Interviewer: The target is the ATPase component of a bacterial hydroxymethylpyrimidine ABC transporter.

Target sequence: MLAQDEILATFQLTAVRDKYPHELSGGMRQRVALLRTYLFGHKLFLLDEAFSALDEMTKMELHAWYLEIHKQLQLTTLIITHSIEEALSLSDRIYILKNRPGQIVSEIKLDWSEDEDKEVQKIAYKRQILAELGLDK

Starting nanobody, numbered sequentially: EVQLVESGGGVVQPGGSLRLSCAASGSIPGINTMAWYRQAPGKQRELVALITRGRYIESADSVKGRFTISRVNAKDTVYLQMNSLRPEDTALYYCYMFIIGPDSSSHYWGQGTLVTVSS

Folding the sequences together gives this model.
Amino acid sequence: MLAQDEILATFQLTAVRDKYPHELSGGMRQRVALLRTYLFGHKLFLLDEAFSALDEMTKMELHAWYLEIHKQLQLTTLIITHSIEEALSLSDRIYILKNRPGQIVSEIKLDWSEDEDKEVQKIAYKRQILAELGLDK
Amino acid sequence: EVQLVESGGGVVQPGGSLRLSCAASGSIPGINTMAWYRQAPGKQRELVALITRGRYIESADSVKGRFTISRVNAKDTVYLQMNSLRPEDTALYYCYMFIIGPDSSSHYWGQGTLVTVSS
């Protein structure tokens, strides 16, 4: 049984309240998984390559949904990803792992200025991440 | 605090050339990326080209092959060499800098330099 109507609306799951699990899209199943984690009272969410198996359109929709939920609920989340674009879109802070075994070699705090055009800012951060990975040039 | 001062704008005939420059002054506390934007009358401001401190470059498709961005890191000065100018390149050209500091970022805009391409 899902949570109260308010929590369903917060997670944008009201429309699927009465659906069986097999009727849910992959993106909706991920949303339900996050809701279950929240209802169990966990304060730290681990997202280990959580978006990597989805097509790009579904991934974009799930990213937008995640950002809204994160804002509303002020979640603490640890995201593990190989996608620089995903790290830039979803994170406040990026730790760069390098070497074998993996070691944190750098920390980049994302502080987006309130410029409407973020094209240069995104490229600046991306190039910084690539430089820290030894892939810039 | 950083100040950006553009120069090199002017009036030129189609097919002509101009070289814009933008000098940054003040304390620049981190890794910076410099860029040129432009805004034509009645249009939204658009990115023309950017260059990182490591000299990675991106340019708008509309100016590729005609405009070349470059920089002198020791002077924190960026240039835009504009060749084969067209009437649609007429715009106010703005210098922009984005700085990634250790704990925060900042951005700065110049006041703009006018480029007019007309016969």

Designer: All structures and binding changes here are computed predictions, not measurements.

Interviewer: The first trial is F98P, in the nanobody's CDR3. What happens?

Designer: Phe98 rests against the target's helical residues Gln121, Ala124 and Tyr125. With proline, predicted binding is far weaker, and no reliable pose emerges. Proline probably covers too little of that surface and may distort the backbone.

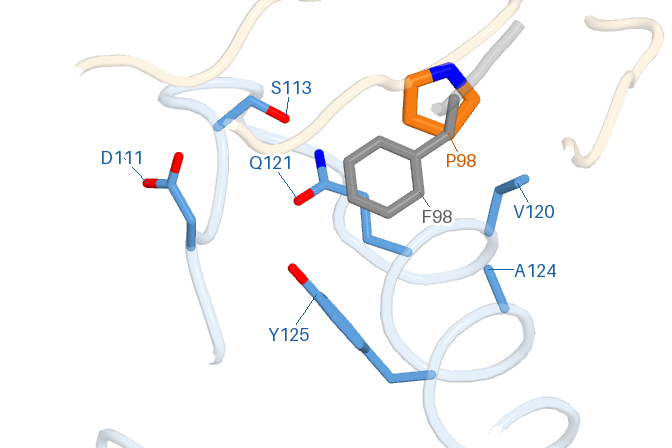
F98P overlaid on the parent pose near target Gln121, Ala124 and Tyr125, with the old side chain gray, the new one orange and target residues blue. Here and below, any dashes link polar atoms that lie close in one sampled model; the description keeps to bonds found in a majority of the models.

Interviewer: What about Y56R, in CDR2?

Designer: Tyr56 lies against target Ile123 and Arg127. The variant comes out far behind in the prediction, with no dependable placement. Replacing an aromatic ring with a positive charge beside Arg127 plausibly brings repulsion.

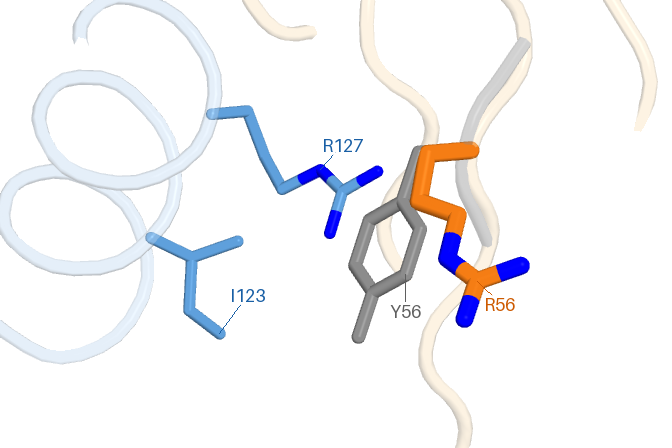
Y56R overlaid on the parent pose, with target Ile123 and Arg127.

Interviewer: And F98L?

Designer: This again replaces the ring touching target Gln121, Ala124 and Tyr125. Predicted binding is much weaker, and the pose is uncertain. Leucine is hydrophobic too, so its shorter, branched shape may be the difficulty.

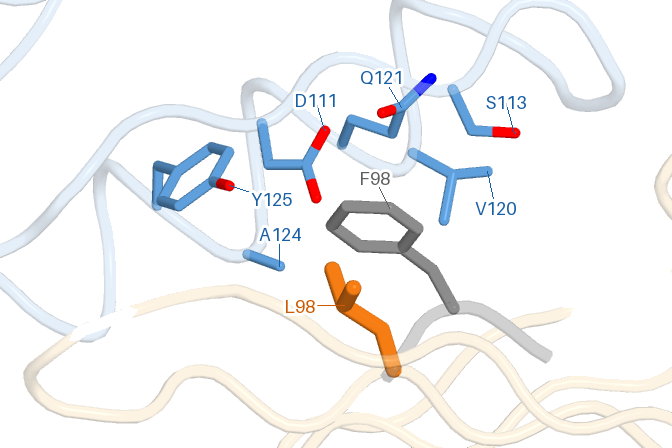
F98L beside target Gln121, Ala124 and Tyr125.

Interviewer: How do L50V and F98G fare together?

Designer: Leu50, in CDR2, touches target Val120 and Ile123, next to the patch under Phe98. The pair falls far behind in the prediction, without a credible pose. Both mutations remove hydrophobic bulk, though their effects can't be separated.

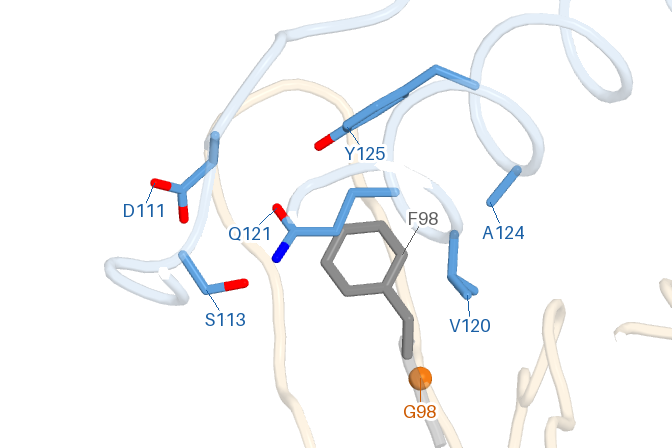
F98G overlaid on the parent pose, with target Val120, Gln121, Ala124 and Tyr125.

Interviewer: And F98N with S105I?

Designer: Phe98 covers the target helix, while Ser105, also in CDR3, touches and hydrogen-bonds to target Asp111 in a loop. Predicted binding weakens sharply, leaving no trustworthy pose. Asparagine may be too short and polar, and isoleucine lacks serine's hydroxyl; either could matter.

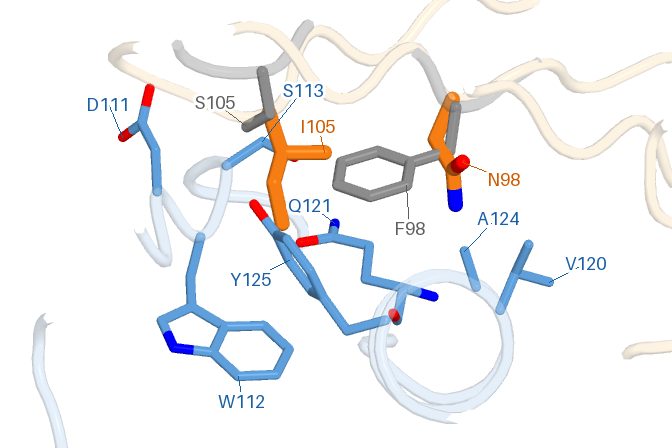
F98N and S105I overlaid on the parent pose, with target Asp111, Gln121 and Tyr125.

Interviewer: What does Y96L do?

Designer: Tyr96, at the base of CDR3, touches target Val120 and hydrogen-bonds to Gln121. Leucine comes out far behind in the prediction, and its placement is unresolved. It has neither the ring nor the hydroxyl, which probably accounts for the loss.

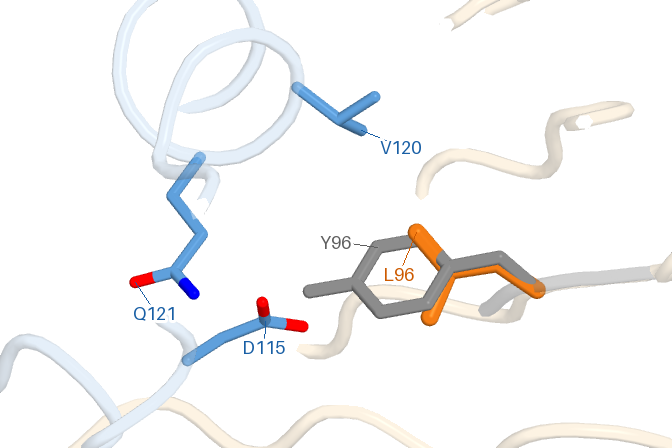
Y96L overlaid on the parent pose, with target Val120 and Gln121.

Interviewer: How about I31N with G101R?

Designer: Ile31, in CDR1, only grazes target Gln128, and Gly101, in CDR3, has no lasting target contact. This pair comes out ahead in the prediction and becomes the parent sequence. Asn31 still just brushes Gln128 and Arg101 finds no stable partner, although the nanobody's Ser105 adds a hydrogen bond to target Asp111. The contacts hardly explain the gain, and neither mutation can be credited alone.

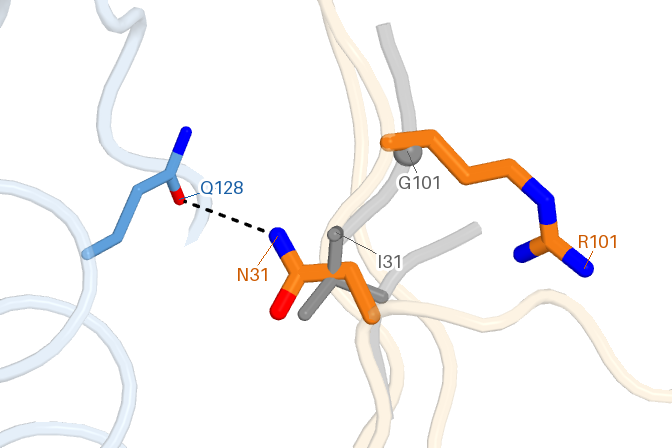
I31N and G101R, with target Gln128.

Interviewer: On that parent sequence, what about T33V with F98L?

Designer: Thr33, in CDR1, touches target Val120, and Phe98 still meets Gln121, Ala124 and Tyr125. Predicted binding is far weaker, with no convincing pose. F98L alone has a similar effect on the starting sequence, so this says little about valine.

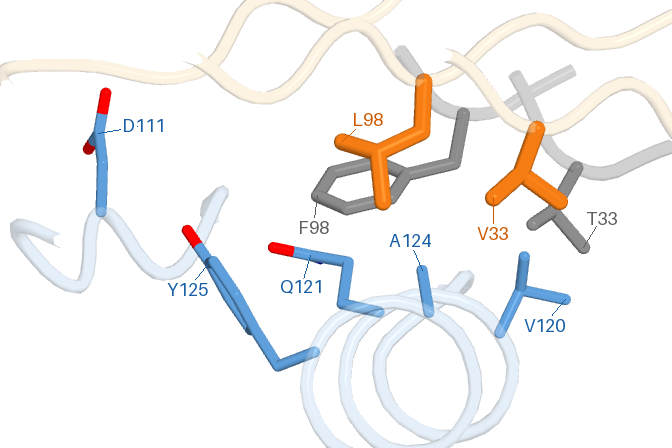
T33V and F98L near target Val120, Gln121, Ala124 and Tyr125.

Interviewer: And Y56D with S104Y?

Designer: Tyr56 contacts target Ile123 and Arg127, while Ser104, in CDR3, skims target Asp111. The prediction puts this pair far behind. Asp56 touches Arg127 and forms a salt bridge with it but leaves Ile123, and Tyr104 still only skims Asp111. An exposed charge pair may be a poor substitute for a ring, though Tyr104 could share the blame.

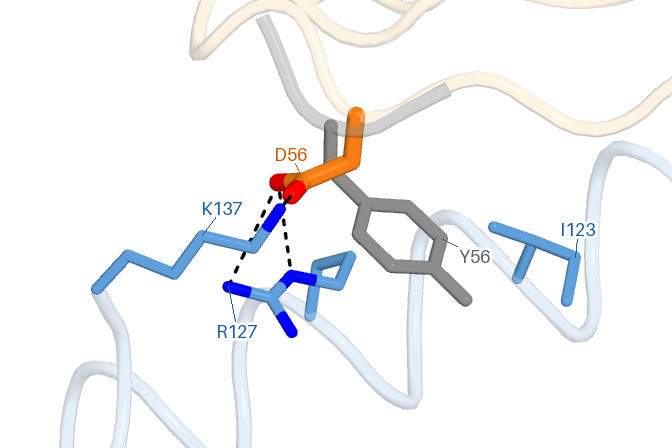
Y56D with target Ile123, Arg127 and Lys137.

Interviewer: What happens with Y96H and I100Y?

Designer: Both sit in CDR3, where Tyr96 starts out beside target Val120 and Gln121, and Ile100 lies against Ala124, Tyr125 and Gln128. Predicted binding drops steeply, and no pose is dependable. Histidine may fall short of tyrosine's reach, or the new ring at 100 may crowd the helix.

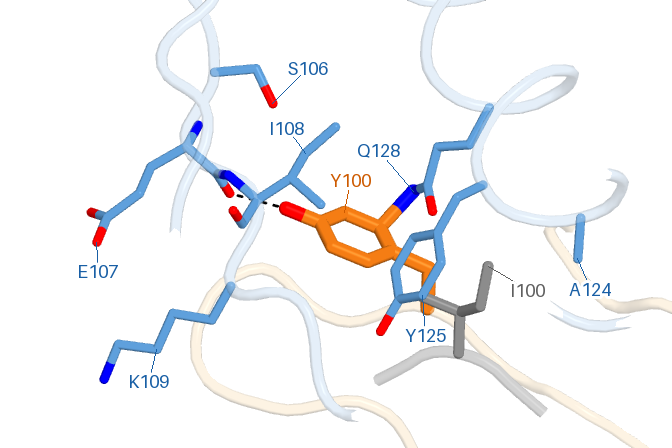
I100Y near target Ala124, Tyr125 and Gln128.

Interviewer: And F98M?

Designer: Phe98 sits on target Gln121, Ala124 and Tyr125. With methionine, predicted binding is stronger, and the mutation joins the parent sequence. Met98 keeps all three contacts. Long and unbranched, it may follow the surface as leucine cannot.

The surroundings shift too. The nanobody's Asn31 settles against target Gln128, its Tyr37 hydrogen-bonds to Asp117, and its Pro102 makes a backbone hydrogen bond with Lys109. Meanwhile, its Thr33 and Tyr37 leave target Val120, and its Leu47 leaves Glu119. The gain may partly reflect this reseating.

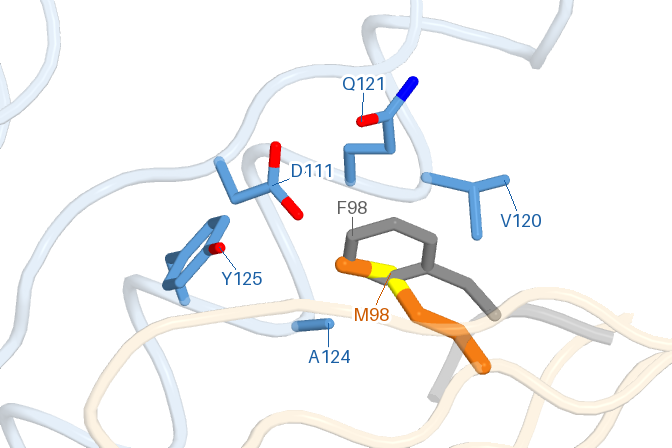
F98M beside target Gln121, Ala124 and Tyr125.

Interviewer: How do L50F and G54M do in CDR2?

Designer: Leu50 meets target Val120 and Ile123, and Gly54 lightly brushes target Asp136 and Lys137. They come out far behind in the prediction, with no settled pose. Phenylalanine might overfill the space, or losing glycine might strain the loop.

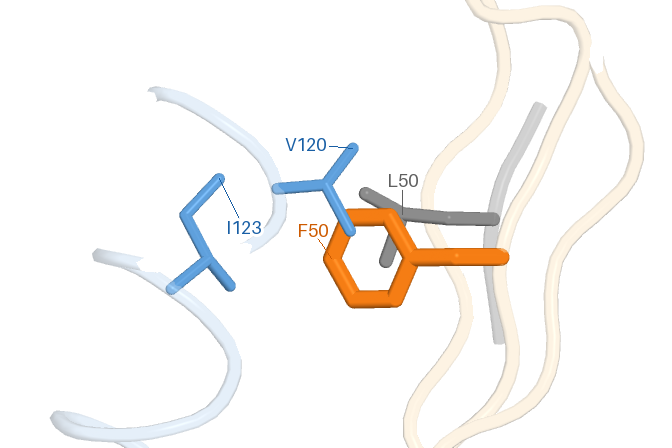
L50F with target Val120 and Ile123.

Interviewer: What about Y56E?

Designer: Tyr56 still rests on target Ile123 and Arg127. Glutamate makes predicted binding much weaker and the pose unreliable. With both positive and negative replacements faring badly, the missing ring looks more important than the sign of the charge.

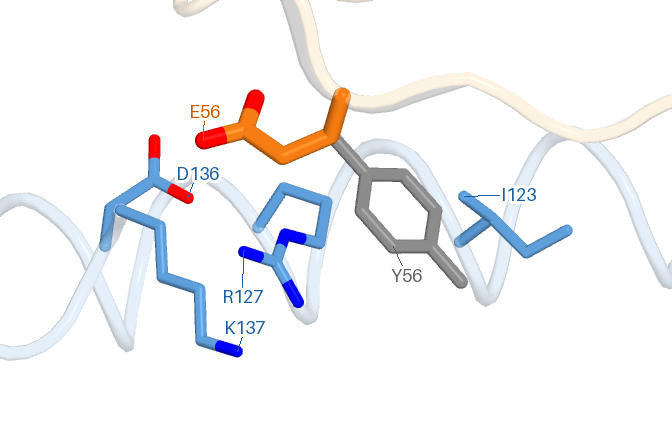
Y56E overlaid on the parent pose, with target Ile123 and Arg127.

Interviewer: And M98S with S105R?

Designer: Met98 covers target Gln121, Ala124 and Tyr125, and Ser105 hydrogen-bonds to target Asp111. The variant lands far behind in the prediction, without a credible placement. Serine probably leaves a gap at 98, and arginine may be too large at 105 despite the nearby acid.

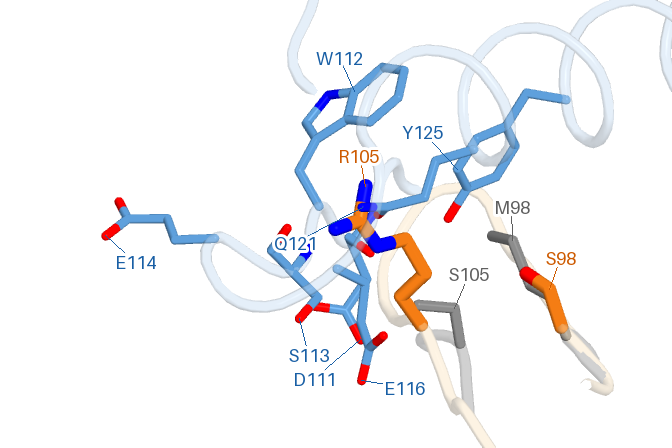
M98S and S105R overlaid on the parent pose, with target Asp111, Gln121 and Tyr125.

Interviewer: What about T52Y with S105Y?

Designer: Thr52, in CDR2, touches target Arg127, and Ser105 holds target Asp111 through hydrogen bonds involving both backbones. Predicted binding is far weaker, and the pose is uncertain. Either large ring could crowd a close contact.

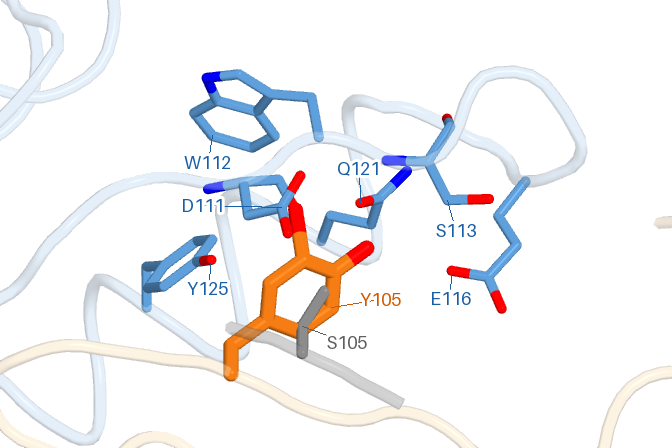
S105Y near target Asp111, Ser113 and Tyr125.

Interviewer: And H107Y, in CDR3?

Designer: His107 nestles against target Ser113, Glu116 and Gln121. Tyrosine comes out behind in the prediction. It keeps those contacts and adds hydrogen bonds to Gln121 and the backbone of Asp111. However, the nanobody's Ser105 loses its own bond to that backbone and gains one to target Tyr125. The larger ring may displace a better arrangement.

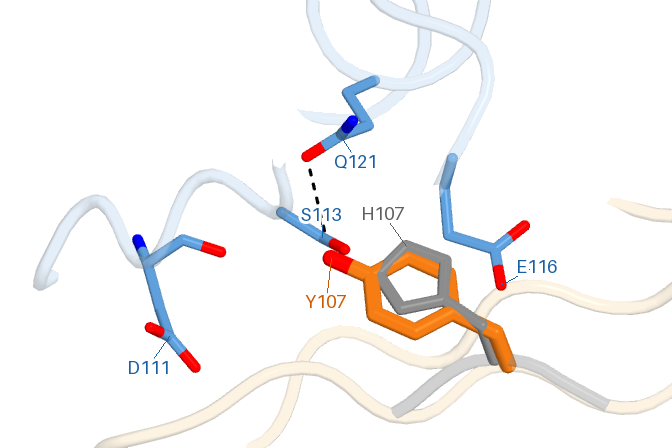
H107Y with target Asp111, Ser113, Glu116 and Gln121.

Interviewer: What does Y56W do?

Designer: It replaces the ring lying on target Ile123 and Arg127. Predicted binding is about the same, so the parent sequence keeps tyrosine. Trp56 retains only the Arg127 contact, suggesting that an aromatic face against that arginine matters more than touching Ile123.

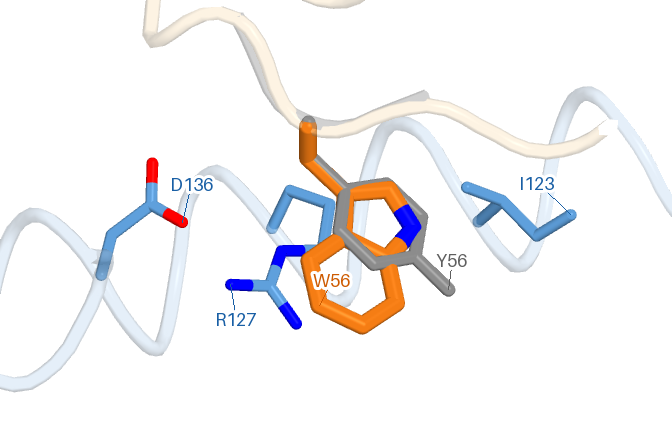
Y56W with target Ile123, Arg127 and Asp136.

Interviewer: Which design is best overall?

Designer: The one carrying I31N, G101R and F98M. It comes out far ahead of the start in the prediction, though its modelled interface is only moderately certain.

Final sequence: EVQLVESGGGVVQPGGSLRLSCAASGSIPGNNTMAWYRQAPGKQRELVALITRGRYIESADSVKGRFTISRVNAKDTVYLQMNSLRPEDTALYYCYMMIIRPDSSSHYWGQGTLVTVSS

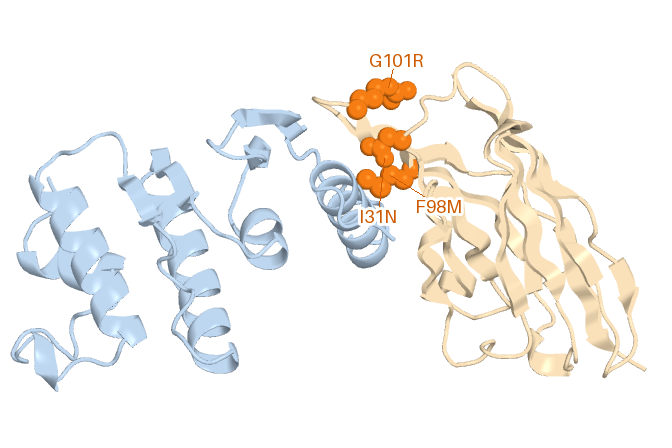
The final complex, with the target pale blue, the nanobody pale orange and the side chains that differ from the start as orange spheres.

Interviewer: What does this target want from a binder?

Designer: The predictions favor close, largely hydrophobic coverage of the target helix from Val120 to Gln128. On the nanobody, that means methionine at 98, ahead of phenylalanine, and tyrosine or tryptophan at 56 against target Arg127. They also favor keeping Tyr96, although it is not among the final contacts. The nanobody's Leu47, Leu50, Thr52, Glu58 and Ile100 complete the cover, and its Asn31 hydrogen-bonds to target Gln128.

Around that core, the modelled interface is polar. The nanobody's Ser105 bonds to target Asp111, its Pro102 to the Lys109 backbone, and its framework Tyr37 and Trp109 to Asp117 and Glu116. Its Asp103 forms a salt bridge with target Arg93, and histidine is preferred to tyrosine at 107.

The predictions argue against charge at 56 and against short or branched side chains at 98. Bulk at 50, 52, 100 or 105 also looks risky, though that evidence comes only from paired mutations. An added salt bridge or hydrogen bond does not guarantee stronger predicted binding when it disturbs the existing fit.